Biochemist: The target is glucose-6-phosphate isomerase from Lactobacillaceae: MDTRLNTDGDLVGDVTTGETHKGALRDLMLAPESFRDGEQDDIAYWVESDHNGVEQGQSGGLFFGVSHLHAGTVGDEFIFTRGHYHEARDTGEYYWGLAGDGLLLLHFDDGNEKLLPIGPGIVRYIPGNVAHRLINIGDDTLSVGAVWQAVSGHDYRGALVFKSHVMKTGEGYRVINK

The starting minibinder is: KLSLEERKTLIEVLKMYRSNDMPKQHKAEDILGKLIEKNPAIKEFMKKFPSYKEALEKLQKLAEEKEKKQ

The predicted pose of the binder on its target:
């Protein structure tokens, strides 16, 4: 059975899907008190991946996936992925935009951070030793394709290092560093 | 600092992150978020180690030592 990437950015076929809820973002948000009752149970983002029978940690293996982030905010803060380093720190990853309008937040070991646009037509190489997080600043679902190594793994301590918060304004966004 | 129950939950979370099971990895994000919310010291515990692997090994070693003494 062929795995397909359709024009809307959905990965269809023999794929695995994981979902993370807005409540998982509360400990990371600038204003965690902004959650409305029940909002913690809404889906924030989901990932579809094709492992093609390759096991995690298998040398030479590659995984292909698509991350989807719902549009919107909790309070004034845009929806984002918790973020991570790779467990095998020196492994890189490619991201490319499929749909929507987003930012890729990179955190370097010296504490410096960069916010880079991502959306259709944009390809981003993420080098090893860089924590990374996606942020949906658009009005529609953000969908970002990815290829990473089966040996990479995820180090979710990377969720805890980010300083930049991207806050919705009238027609745009602003960045608050904490 | 971390209760015995919190340590056991954190061991489960770390194992879920390192599994080859995408649904479990995303569920671990949900569990970890709630755990840190309830006890912020878990965030500081996680920062002490260079990796999740080392954090997991430490927690497992402590659990094994308790079982041997019982």
């Amino acid at each position: 059975m062929d795995t397909r990437l359709n024009t809307d950015g959905d990965l269809v076929g023999d794929v695995t899907t994981g979902e993370t809820h807005k409540g998982a973002l509360r400990d990371l948000m600038l204003a965690p008190e902004s959650f409305r009752d029940g909002e913690q149970d809404d889906i924030a983002y989901w990932v579809e991946s094709d492992h093609n029978g390759v096991e995690q940690g298998q040398s030479g293996g590659l995984f292909f996936g698509v991350s989807h982030l719902h549009a919107g905010t909790v309070g004034d803060e845009f929806i984002f992925t918790r973020g991570h380093y790779h467990e095998a720190r020196d492994t890189g990853e490619y991201y490319w935009g499929l749909a929507g309008d987003g930012l890729l937040l990179l955190h370097f070991d010296d504490g410096n951070e960069k916010l880079l646009p991502i959306g259709p037509g944009i390809v981003r190489y993420i080098p090893g030793n860089v924590a990374h997080r996606l942020i949906n600043i658009g009005d529609d679902t953000l969908s970002v394709g990815a290829v990473w190594q089966a040996v990479s793994g995820h180090d979710y301590r990377g969720a805890l290092v980010f300083k930049s918060h991207v806050m919705k304004t009238g027609e745009g966004y602003r960045v608050i560093n904490k | 600092k971390l209760s015995l129950e919190e340590r056991k939950t954190l061991i489960e979370v770390l194992k879920m992150y390192r599994s080859n099971d995408m649904p479990k990895q995303h569920k671990a994000e949900d569990i970890l978020g709630k755990l840190i919310e309830k006890n912020p010291a878990i965030k500081e515990f996680m920062k002490k180690f260079p990796s999740y692997k080392e954090a997991l090994e430490k927690l497992q070693k402590l659990a094994e030592e308790k079982e041997k003494k019982q």

Structural biologist: Every structure and effect described here comes from computational prediction, not from measurement.

Biochemist: Round 1 makes two binder edits, S19->T and M46->E. S19 is a loop residue with no steady target contact, while M46 in helix 3 rests against target R157. What happens?

Structural biologist: The pair is computed to be neutral, so the starting design remains the incumbent, which only a favorable round replaces. T19 finds no steady partner, and E46 still lies against R157. Placing an acid beside that arginine brings no evident benefit in this pairing.

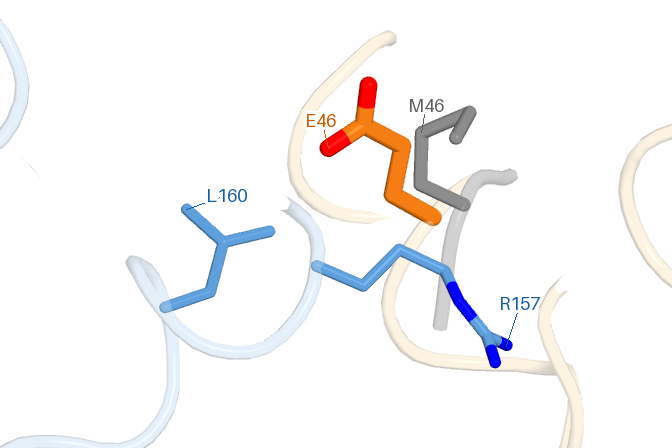
M46->E, with the old side chain gray, the new one orange, and target R157 and L160 blue. Dashes in these pictures mark polar contacts in a single prediction; only those that persist from model to model count as bonds in the text.

Biochemist: Round 2 tries P23->K in helix 2, where the proline touches target T16.

Structural biologist: That is computed to be unfavorable. The binder cannot be placed reliably, so contacts offer no explanation.

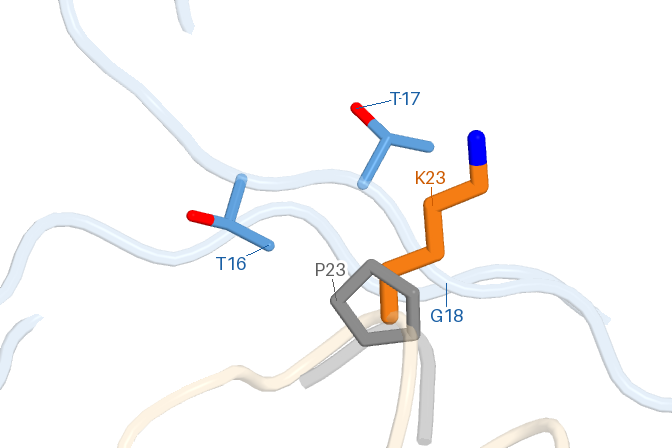
P23->K beside target T16, T17 and G18.

Biochemist: Round 3 combines E37->Q and K43->Y. E37 in helix 2 forms a salt bridge with target R26, and K43 in helix 3 leans on target L160.

Structural biologist: Together they are computed to be unfavorable. The binding geometry is uncertain, and neither edit can be blamed alone.

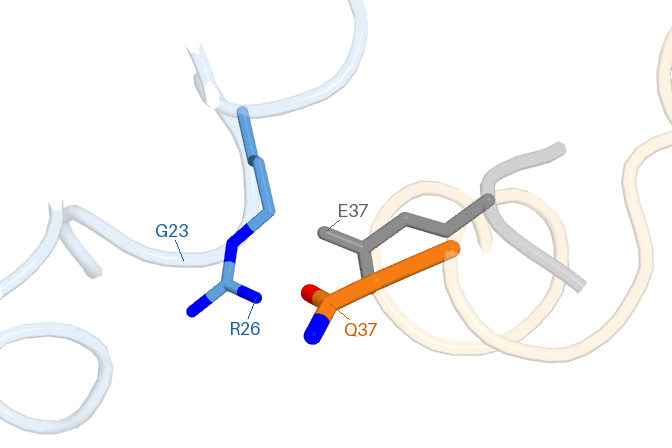
E37->Q near target G23 and R26.

Biochemist: What about D30->W in round 4? This helix 2 aspartate sits against target H21 and hydrogen-bonds to both its backbone and side chain.

Structural biologist: The swap is computed to be unfavorable, with no dependable pose. A bulky indole probably cannot reproduce the small carboxylate's hydrogen bonds.

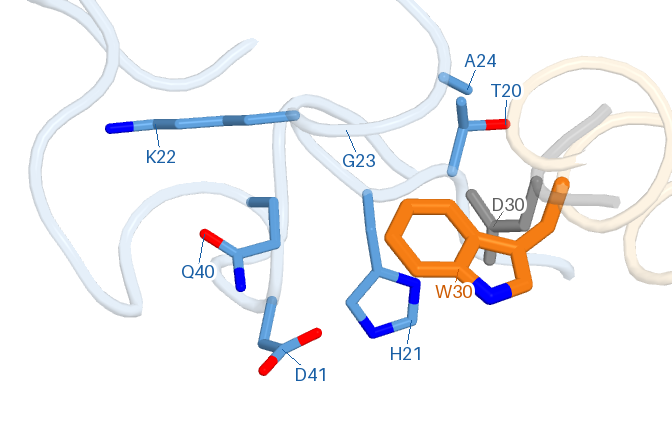
D30->W with target T20, H21 and K22.

Biochemist: Round 5 pairs E37->Q, again removing the charge facing target R26, with P50->W, at a loop residue whose backbone hydrogen-bonds to target R157.

Structural biologist: The computed effect is neutral, and the incumbent stays. The placement is too uncertain to say what either new residue touches.

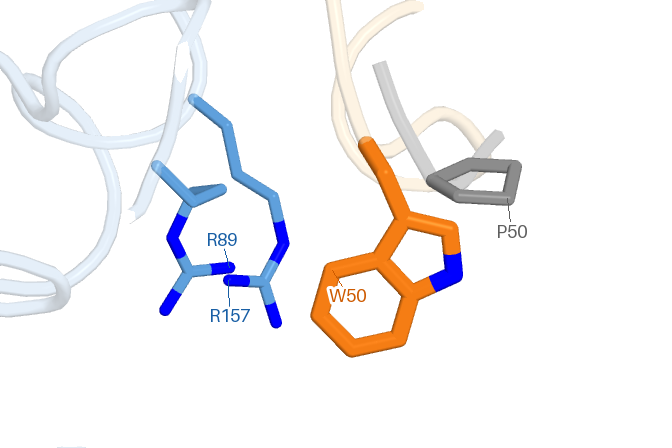
P50->W with target R89 and R157.

Biochemist: Round 6 brings Q25->E and M46->L. Q25 in helix 2 has no consistent partner, and M46 lies against target R157.

Structural biologist: On this incumbent, the combination is computed to be unfavorable. No trustworthy arrangement emerges to show why.

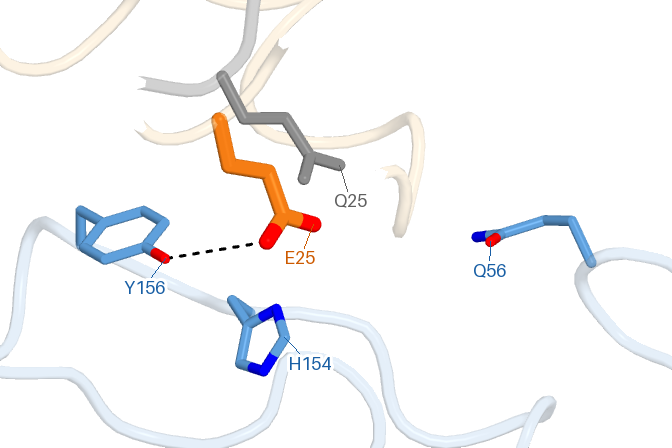
Q25->E near target Q56, H154 and Y156.

Biochemist: In round 7, R18->V replaces a helix 1 arginine that grazes target E87, and K43->R replaces the lysine on target L160.

Structural biologist: These edits are computed to be unfavorable. The pose is unresolved, and their effects cannot be separated.

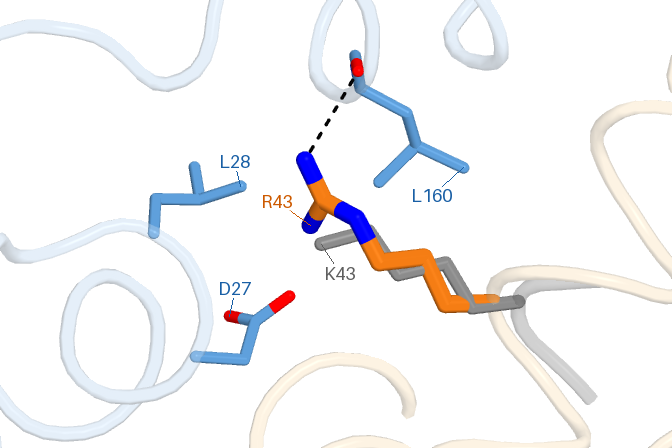
K43->R with target D27, L28 and L160.

Biochemist: Round 8 is G33->Y. This helix 2 glycine only brushes target A24, D27 and R82. How does a ring fare?

Structural biologist: It is computed to be unfavorable. Without a reliable pose I can only infer that the helix passes too close to the target to accommodate tyrosine.

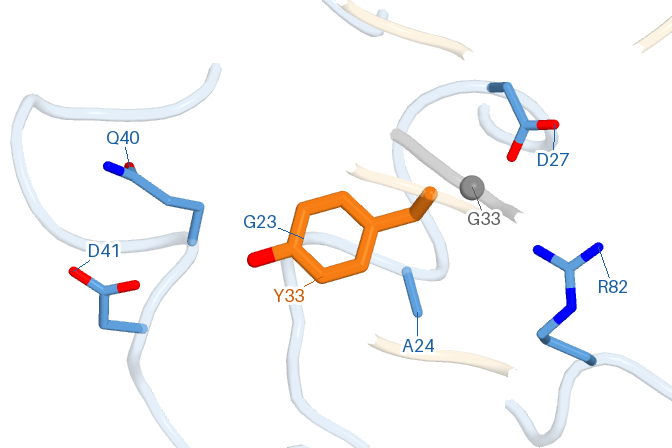
G33->Y among target A24, D27 and R82.

Biochemist: Round 9 makes N20->L and Y52->R. Loop residue N20 touches target Q56. Y52 in helix 4 lies along target D155, Y156 and R157, hydrogen-bonding to the backbone of the latter two.

Structural biologist: The result is computed to be unfavorable, and the binder's position becomes unclear. Trading a well-packed ring for a positive charge near R157 may be costly, but the leucine could also contribute.

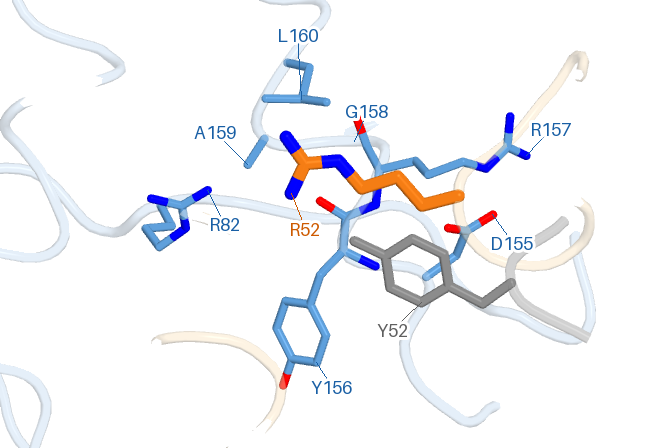
Y52->R, laid onto the earlier design's pose, with target D155, Y156 and R157.

Biochemist: Round 10 returns to the proline against target T16, with P23->T.

Structural biologist: This one is computed to be neutral and is not kept. T23 hydrogen-bonds to the backbone of target T17 through both its own backbone and its hydroxyl, perhaps just offsetting the lost proline packing.

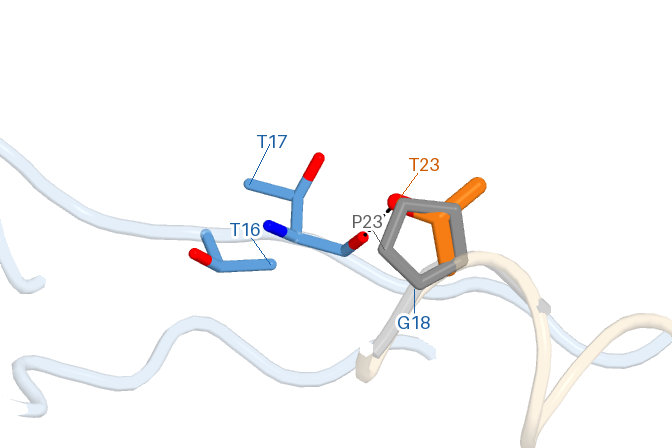
P23->T beside target T16, T17 and G18.

Biochemist: Round 11 joins S19->Q, at the loop position without a steady contact, to L32->W, where the helix 2 leucine just reaches target R82.

Structural biologist: That pairing is computed to be unfavorable, with no convincing placement. Tryptophan might crowd R82, though its effect is not isolated.

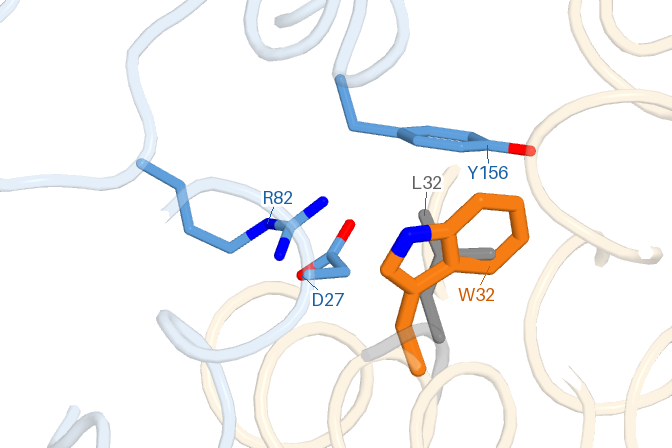
L32->W near target D27, R82 and Y156.

Biochemist: Round 12 tries E37->Y alone, replacing the glutamate that salt-bridges to target R26.

Structural biologist: It is computed to be strongly favorable and gives a new incumbent. Y37 loses the salt bridge but stays against R26 and also reaches target D27 and P32. A broad ring may suit this helical patch, and removing a negative charge near D27 may help too.

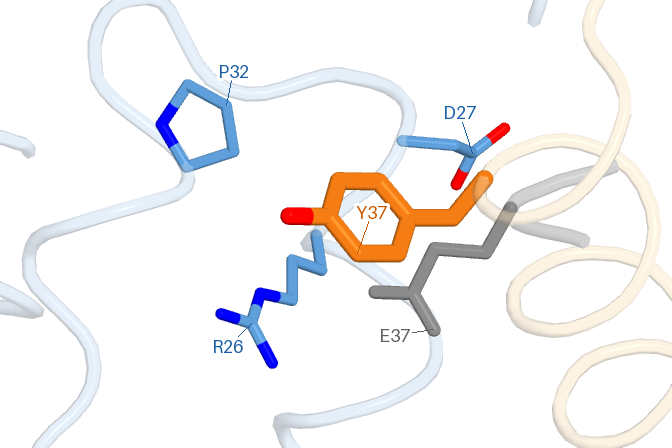
E37->Y with target R26, D27 and P32.

Biochemist: With Y37 carried forward, round 13 makes N20->T in the loop touching target Q56.

Structural biologist: Threonine is computed to be unfavorable. It still touches Q56, while binder Y52 loses its packing against target D155. The branched side chain might alter the loop and shift the binder, but that is conjecture.

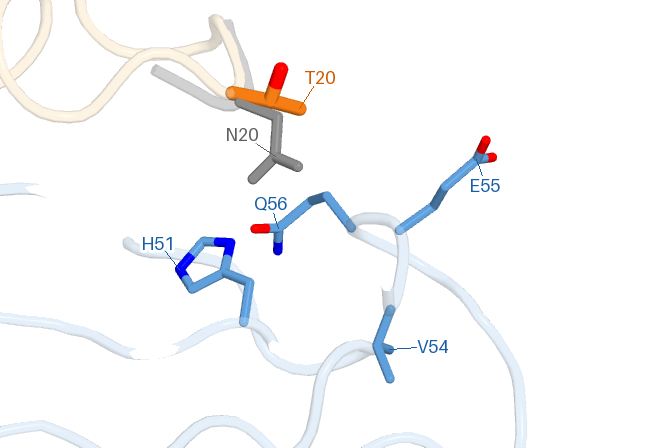
N20->T near target V54, E55 and Q56.

Biochemist: Round 14 combines Y17->V and M22->I. Y17 in helix 1 meets target Y156, and M22 in helix 2 spans target strand residues T16, V47 and S49.

Structural biologist: The pair is computed to be strongly unfavorable, leaving no clear pose. Shorter, branched side chains may fail to reach those surfaces, though either edit could dominate.

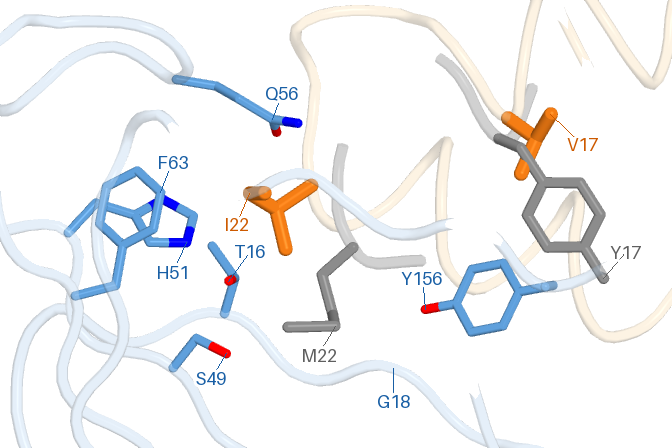
M22->I and Y17->V with target T16, S49 and Y156.

Biochemist: Round 15 makes E29->M and D30->E. E29 in helix 2 hydrogen-bonds to target T20 and Y45 and contacts target R82, while D30 bonds to target H21.

Structural biologist: This too is computed to be strongly unfavorable, and the geometry is unreliable. Methionine lacks the carboxylate, and glutamate reaches farther than aspartate, so either might disrupt a closely spaced polar network.

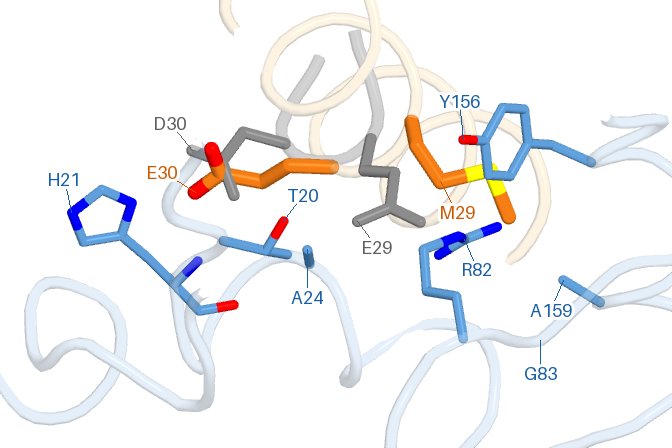
E29->M and D30->E, laid onto the earlier design's pose, with target T20, H21 and R82.

Biochemist: And F49->Q in round 16? This loop residue hydrogen-bonds to target R157 through its backbone.

Structural biologist: The edit is computed to be unfavorable. That bond survives, and binder Y52 even gains a backbone hydrogen bond to target D155, so the contacts do not explain it. Perhaps phenylalanine supports the binder's own fold.

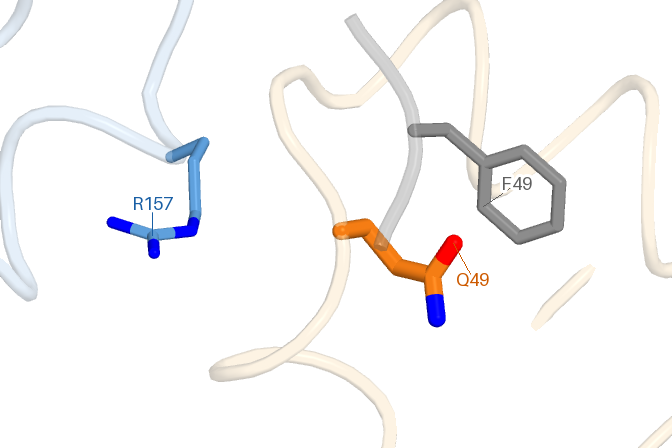
F49->Q beside target R157.

Biochemist: Round 17 repeats Q25->E and M46->L, now alongside Y37. Here Q25 lightly touches target Y156, and M46 rests on target R157.

Structural biologist: This time the pair is computed to be favorable, and both edits are kept. E25 lies against Y156 and hydrogen-bonds to it, while the backbones of binder L46 and K47 bond to R157. Binder M22 adds contact with target E48, and binder K43 bonds to the backbone of target D27.

In exchange, binder P50 loses its bond to R157, and Y37 keeps only target R26. The new hydrogen bonds plausibly outweigh those losses, though neither edit earns the credit alone. Since only Y37 distinguishes this variant from that of round 6, the benefit appears to depend on it.

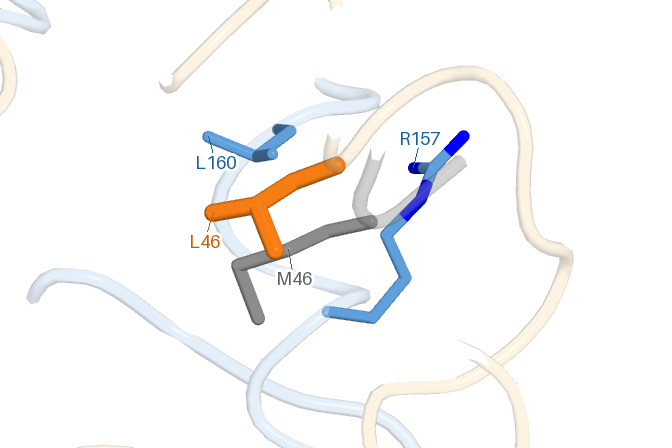
M46->L with target R157 and L160.

Biochemist: Which design is best overall?

Structural biologist: The one carrying Q25->E, E37->Y and M46->L: KLSLEERKTLIEVLKMYRSNDMPKEHKAEDILGKLIYKNPAIKEFLKKFPSYKEALEKLQKLAEEKEKKQ

Relative to the start, these edits are computed to be strongly favorable, although the predicted interface is only moderately confident.

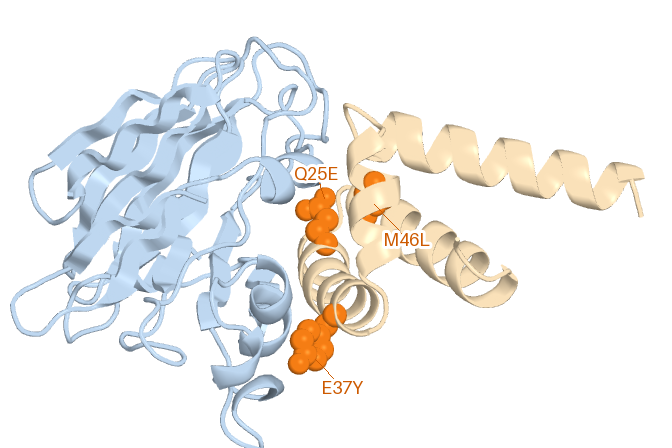
The final complex, with the target pale blue, the binder pale orange, and side chains differing from the start as orange spheres.

Biochemist: So what does this target want from a binder?

Structural biologist: The predictions favor a helix 2 that offers a long, flexible M22 and the H26 ring to the target's strands, with the E29 and D30 carboxylates bonding to target T20, Y45 and H21. The clearest gain is tyrosine at binder position 37, against target R26. Target Y156 is met by aromatic Y17 and Y52 from the binder, and target R157 by Y52 and several binder backbone groups. Acidic E25 and aliphatic L46 are favored as a pair once Y37 is present.

The predictions argue against bulky rings at binder positions 30 and 33, lysine at 23, threonine at 20 and glutamine at 49. Above all, they disfavor shortening Y17 and M22 together, or disturbing E29 and D30 together.